# Side-chain recognition between a minibinder and a LuxR-type protein

The binder covers a mostly helical surface of an HTH luxR-type domain-containing protein, where tryptophan, methionine and isoleucine side chains form a nonpolar patch with polar residues nearby. The structures and the effects on binding described here are all computational predictions, not experimental measurements.

Target sequence: MENWAGSLMQAIDPDGAEDEVFAHIAFAARGLGFEWCAFGLRVPLPVTDPKVMLVNDYPAVWQHRYLEAGYVRVDPTVLHGRSSQVPLVWSEQVFASTPGLWSEAQSAGLRYGWCQSSLDAYGVTSMLSLSRSSEPITGTEMADKRMQMSWLVNIAHMALGRHFKPRLYGPPGADLTARETEVLKWTIDGKTAGEIALILSISIDTVNYHVKNATLKMNSPNKATAAVRALAMGLLS

Starting minibinder, 82 residues: MWKFIPGDNGNIIMIDPDGDHMIELYKFEEDGRERYRVILRDRSDDDDDDDGRELFDEVVDDAEALFERANELMDDHDEENR

Computed backbone of the complex, before any changes:
């Protein structure tokens, strides 16, 4: 019988479909004593309209209500997870500013919950929320399961993030060449095309050619957006 | 404090806060069954002949043991490098 840890090792399979990956994570959460699992990932671009993607196994009525009400914008667990990786157990006090959200979640059977976020070097955040209807989450349970929760959160960030990031940013049209990568790196460092040309010992026209190609491959309207997107996707390290 | 980094081949890579040590976890098939491996490497030298110096290498038969061993390696190294 596969246990919670074995399920997580299945979730990291690079060939696994997104729904299979989530199913493995949800199964691991059930192995840790939680009935429901929700995962959200937020990319910081565009800066004026950061994009979010959610997956969960909540009851369908609650899924629809949460989206309909726009609760992601006001949910205090989401707001907490954006700026802190400190684990948060749900309580009436945590939801004091959104008592309607709290009441509706309770009515849907989401009575006790534990959430924790992960933040990577490129500003992508994710949060895993585990919940159940039957038992409070005590300080003893948190202490006993701290490492397992950390494994679950970080693996969910890695495994679901592999699927979510291309959907939120758009997949690259083709791989960047070494020259395109170099030009984007210098662009992030604030170098002009003329400066890049001097650094790389090539003409300005050649720099502009590489910028144009990289921008097209990154599905971006300009070099600044292309460079930031490539960095956020881990293509420039 | 150890940073999780996605591997390209279904492995998990963890780097300590200073970047001097790496733990790699993966599963593999041997004789028709899945097994798991944990490797700790010292990356502090810039000599990269063997991808860093291997400090620990163990094969285990289940994933829970794999995670427990990784936890122990992180704890032991945090104590030794404090």

At the outset, the binder's strands lay Phe4, Pro6 and Ile12 against target Met158, and Met14 and Leu25 against target Trp151. Its helix sets Phe67 among target Trp4, Ala5, Leu8, Met9 and Trp151. Each mutant carries substitutions in the binder, and its computed binding is compared with that of the parent, the best design up to that point.

(1) K27Q/E34L is strongly disfavored by the calculation. Binder Lys27 and Glu34, on neighboring strands, both hydrogen-bond to target Gln10, whereas neither replacement keeps a steady contact. Losing these polar links may contribute, although packing on target Met147 and Met158 also diminishes.

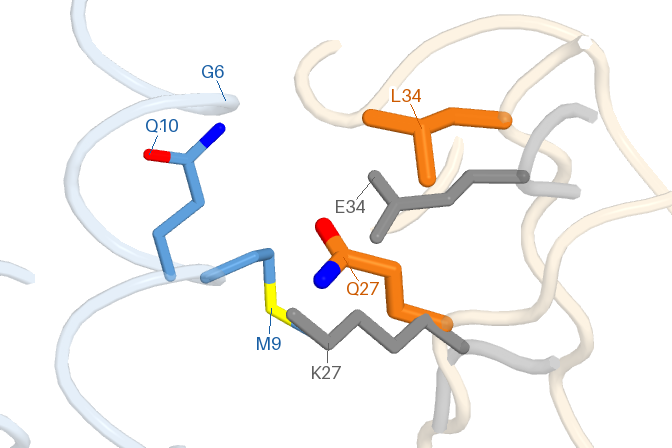
K27Q/E34L near target Gly6, Met9 and Gln10, with old side chains gray, new ones orange and target residues blue. Throughout, dashed lines are the polar contacts of just the one model drawn; the text goes by what most predictions agree on, which may be fewer bonds.

(2) M14L/A63F is also heavily disfavored. In the parent, Met14 rests on target Trp151 and Ala63 on target Ala5, but the mutant cannot be placed reliably. A phenyl ring may be too large for the alanine's site, though its effect is not isolated.

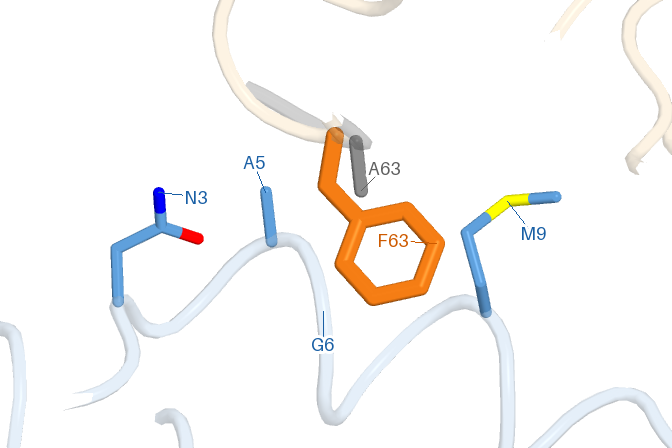
A63F beside target Asn3, Ala5, Gly6 and Met9.

(3) The calculation disfavors F4T/P6K by a wide margin. The parent's Phe4 lies against target Trp151, Asn154 and Met158, with its Pro6 sharing that methionine. No dependable binding mode emerges for the mutant, plausibly because the first strand gives up a broad aromatic surface and gains a charge.

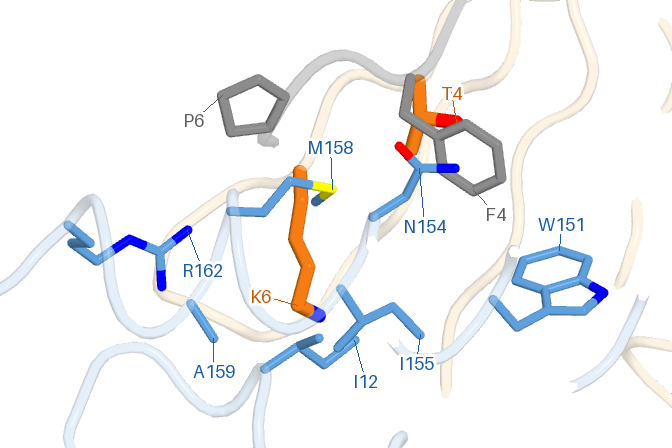
F4T/P6K laid onto the parent's pose, near target Trp151, Asn154 and Met158.

(4) E34Y/A63L is strongly disfavored. It replaces a hydrogen-bond partner of target Gln10 and the methyl group that meets target Ala5, leaving the binder's position uncertain. Both enlargements of binder Ala63 thus accompany a large penalty, which suggests limited room without proving it.

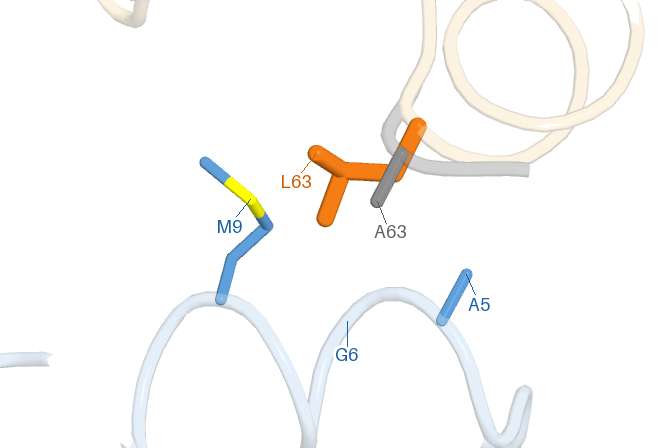
A63L beside target Ala5, Gly6 and Met9.

(5) With D8Y/K27V, the design is again sharply disfavored. Binder Asp8, in a loop, only grazes target Pro14, while the tyrosine reaches target Leu235 and hydrogen-bonds to the backbone of target Met233. These gains apparently fail to offset the losses: binder Val27 cannot bond to target Gln10, and binder Pro6 leaves target Met158.

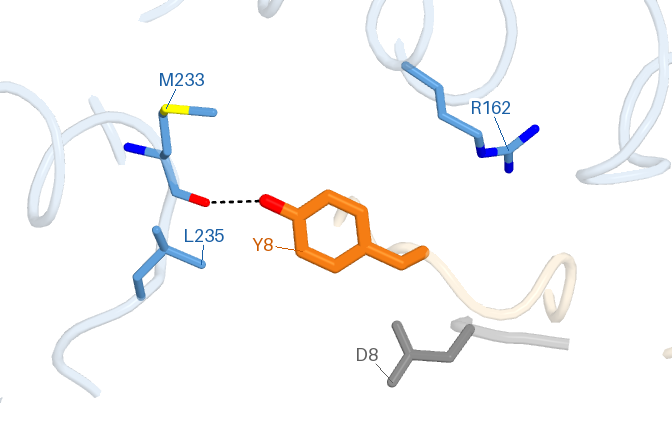
D8Y with target Arg162, Met233 and Leu235.

(6) I5L/P6L is neither favored nor disfavored, and is not kept. Binder position 5 remains marginal, while Leu6 retains the proline's contact with target Met158 and adds target Ile12 and Ala159. Wider nonpolar contact here brings no evident gain in predicted binding.

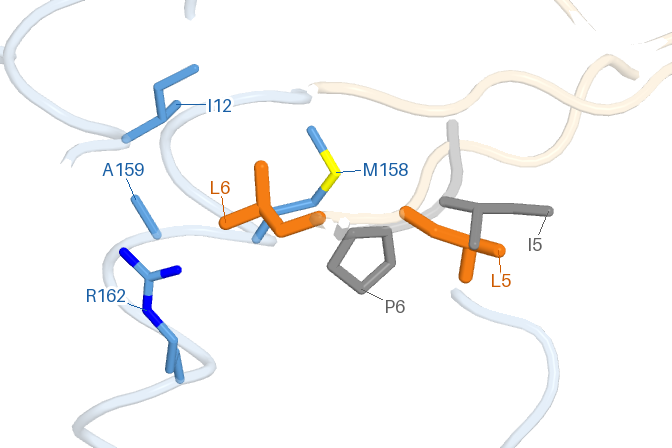
I5L/P6L near target Ile12, Met158, Ala159 and Arg162.

(7) F4Y/E64D is disfavored. Binder Asp64 preserves the glutamate's hydrogen bond to target Asn3, but the ring at binder position 4 exchanges target Trp151 for His157. Binder Pro6 and Lys27 also change partners, so the cost may reflect a broader shift of the sheet.

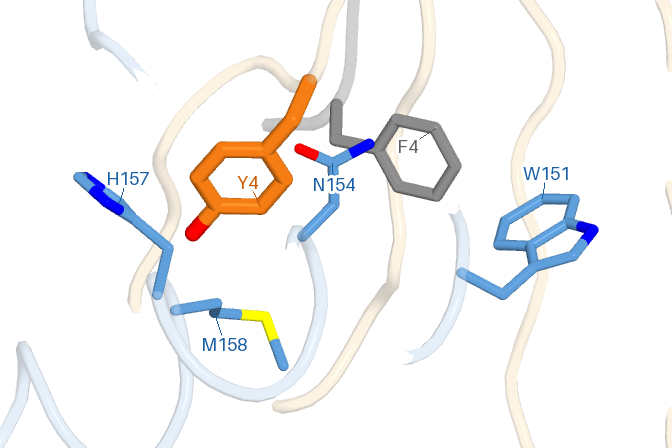
F4Y among target Trp151, Asn154, His157 and Met158.

(8) The calculation also disfavors E34D/Y36R. The shorter acid no longer bonds to target Gln10, and arginine does not reproduce the tyrosine's packing on target Met9. Binder Lys27 loses its bond to target Gln10 too, suggesting that this part of the sheet disengages.

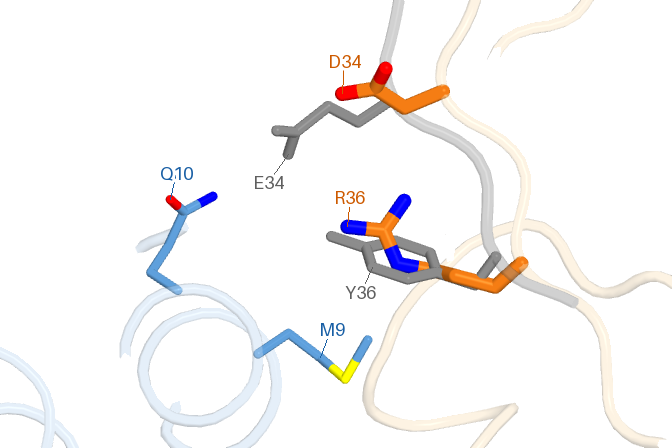
E34D/Y36R near target Met9 and Gln10.

(9) P6E/L66F comes out disfavored. Binder Glu6 stays on target Met158 and adds a salt bridge to target Arg162, while binder Phe66, like the leucine, meets target Met9. Binder Lys27 trades target Gln10 for Met9 and Asp13. The contacts do not readily explain the result, though salt bridges often fail to repay the cost of desolvating their charges.

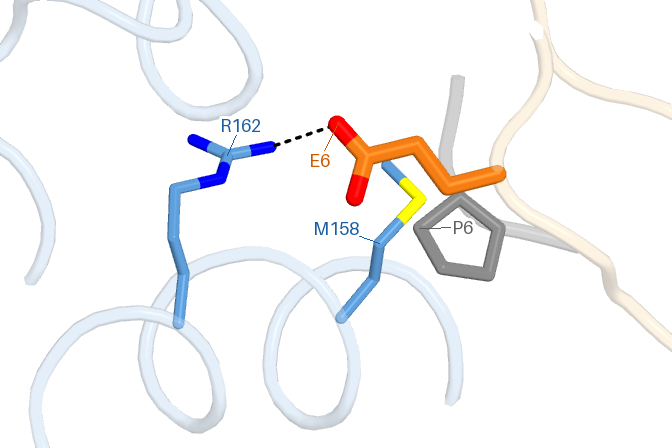
P6E with target Met158 and Arg162.

(10) G7L/L66Y is heavily disfavored, and its modelled placement is unreliable. The parent's Gly7 only brushes target Arg162, and its Leu66 sits on target Met9. The loop may need glycine's flexibility, or binder position 66 may accommodate aromatic rings poorly, which would also fit mutant 9.

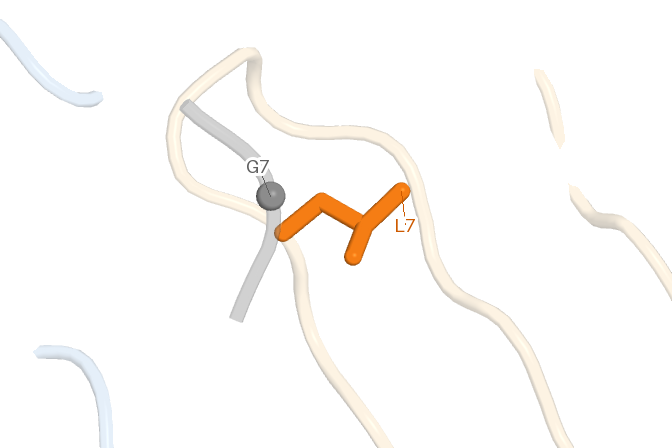
G7L in a binder loop, with no target residue close enough to be drawn.

(11) K3Q/I5E is favored by the calculation and becomes the parent. Binder Lys3 has no steady partner, whereas glutamine lightly touches target Leu119, Asp120 and Ala121. Binder position 5 still only skims target Met158. Such faint contacts explain little; the first strand's more negative charge may matter, but neither substitution can be credited alone.

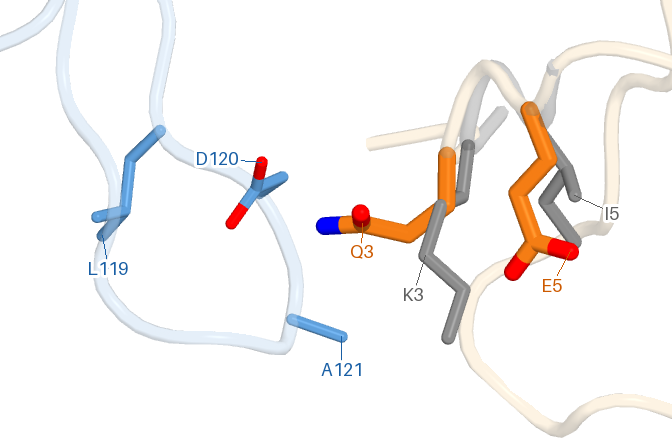
K3Q/I5E near target Leu119, Asp120 and Ala121.

(12) The calculation favors M14V/N71T, which is carried forward together with K3Q/I5E. Binder Val14 largely gives up the methionine's contact with target Trp151, while binder Thr71 keeps the asparagine's hydrogen bond to that residue and its packing on target Met147. Binder Glu68 and Met74 now reach target Met147 and Trp151, respectively. The helix may therefore seat better, even though binder Lys27 releases target Gln10 and binder Phe67 leaves target Ile155.

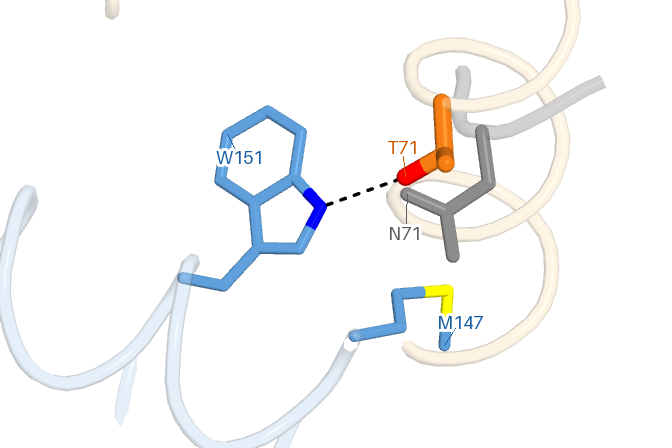
N71T beside target Met147 and Trp151.

(13) Against this new parent, I12M/L25S is disfavored. Binder Met12 keeps the isoleucine's contacts with target Ile12 and Ile155 but exchanges Met158 for Trp151. Binder Ser25 loses the leucine's contact with target Trp151, and a small polar group probably covers the indole less well. The hydrogen bond from binder Glu64 to target Trp4 also disappears.

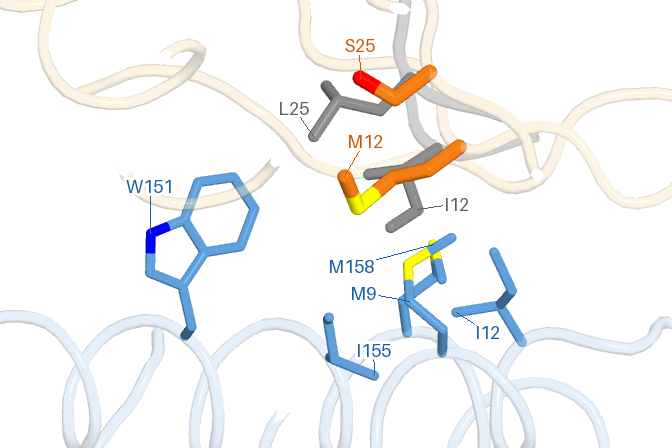
I12M/L25S near target Ile12, Trp151, Ile155 and Met158.

(14) I12W/F67S is strongly disfavored, with no trustworthy bound arrangement. Serine cannot span the target's N-terminal helix and Trp151 as binder Phe67 does, and tryptophan may crowd the site formed by target Ile12, Ile155 and Met158. Either could account for the penalty.

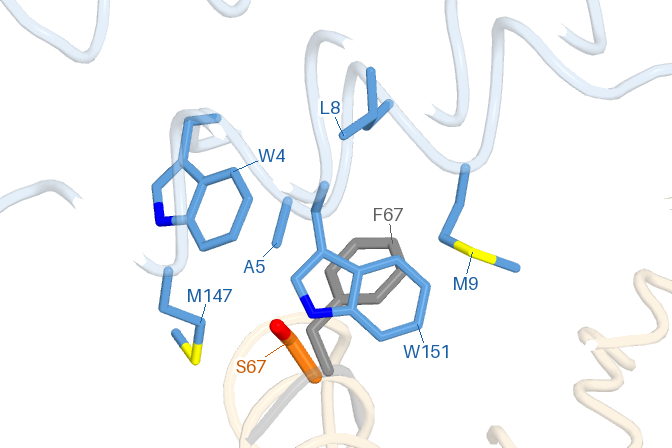
F67S laid onto the parent's pose, among target Trp4, Ala5, Leu8, Met9 and Trp151.

(15) I12L/D47E is essentially neutral, so the parent stands. Binder Leu12 keeps target Ile155 and gains Trp151 in place of target Ile12 and Met158, perhaps an even exchange of nonpolar surface. Neither acid at binder loop position 47 steadily engages the target.

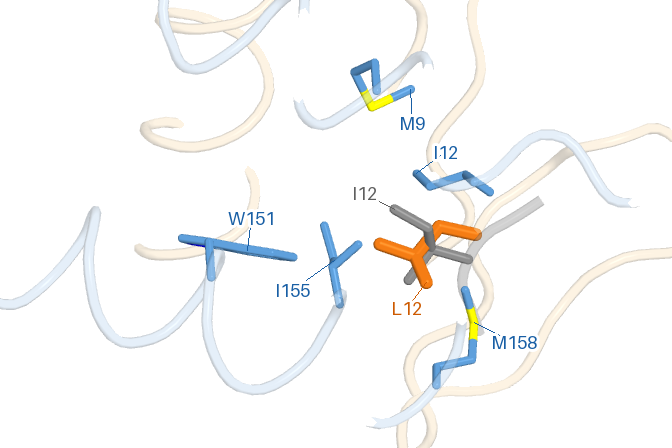
I12L near target Ile12, Trp151, Ile155 and Met158.

(16) The calculation is about equally indifferent to I12V/Y26N, which is not retained. Valine reaches target Ile12, Ile155 and Met158 as isoleucine does, and binder position 26 loses only a glancing contact with target Met9. The preserved packing probably explains the tolerance.

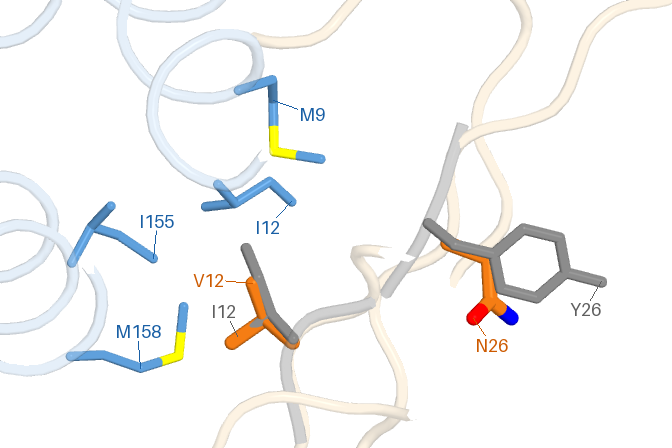
I12V/Y26N near target Met9, Ile12, Ile155 and Met158.

(17) F4Y/T71A makes no clear difference, and the parent remains. Binder Tyr4 keeps the phenylalanine's contacts with target Trp151 and Asn154, so the penalty in mutant 7 may depend on its background or on E64D. Binder Ala71 loses the threonine's hydrogen bond to target Trp151 and most of its packing, but a new bond from the backbone of binder Phe67 to that tryptophan may compensate.

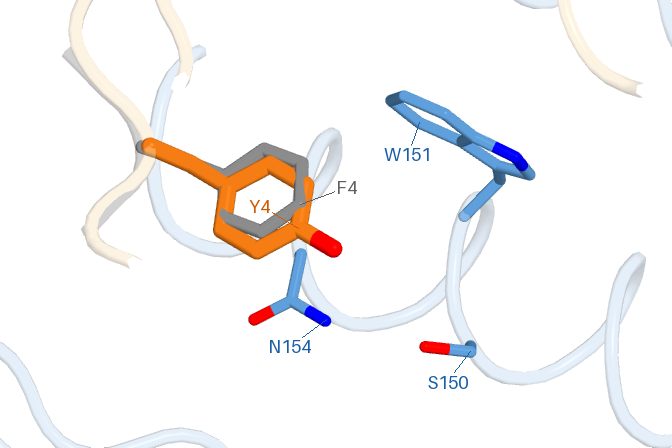
F4Y beside target Ser150, Trp151 and Asn154.

The best design overall is mutant 12, which carries K3Q/I5E/M14V/N71T. It is favored over the starting design, and its interface is predicted with confidence.

Final sequence: MWQFEPGDNGNIIVIDPDGDHMIELYKFEEDGRERYRVILRDRSDDDDDDDGRELFDEVVDDAEALFERATELMDDHDEENR

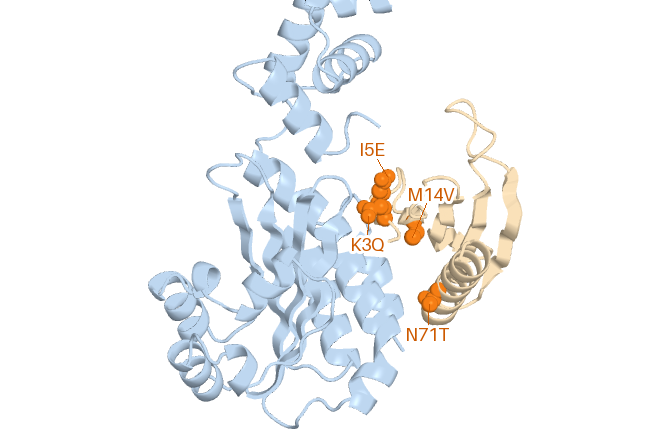
The final complex, with the target pale blue, the binder pale orange and the K3Q/I5E/M14V/N71T side chains as orange spheres.

For this target, the predictions favor nonpolar cover over Trp151 and the surface running from Met9 to Met158. On the binder's sheet, that means an aromatic ring at position 4, proline or leucine at 6, a branched aliphatic residue at 12, leucine at 25 and tyrosine at 36. On its helix, Phe67 makes the widest contact, supported by Ala63, Leu66, Ala70 and Met74, while Glu64 supplies hydrogen bonds. The binder's Gln3/Glu5 and Val14/Thr71 are favored as pairs, although neither the threonine's hydrogen bond nor that of Lys27 appears indispensable.

The changes to avoid are inferred from double substitutions, so each is provisional: bulk at binder positions 7 and 63, aromatic rings at 66, and small polar residues at 4, 25 or 67. Every mutant that replaces binder Glu34 is also disfavored. Extra contacts at the periphery, even salt bridges, do not by themselves ensure stronger predicted binding.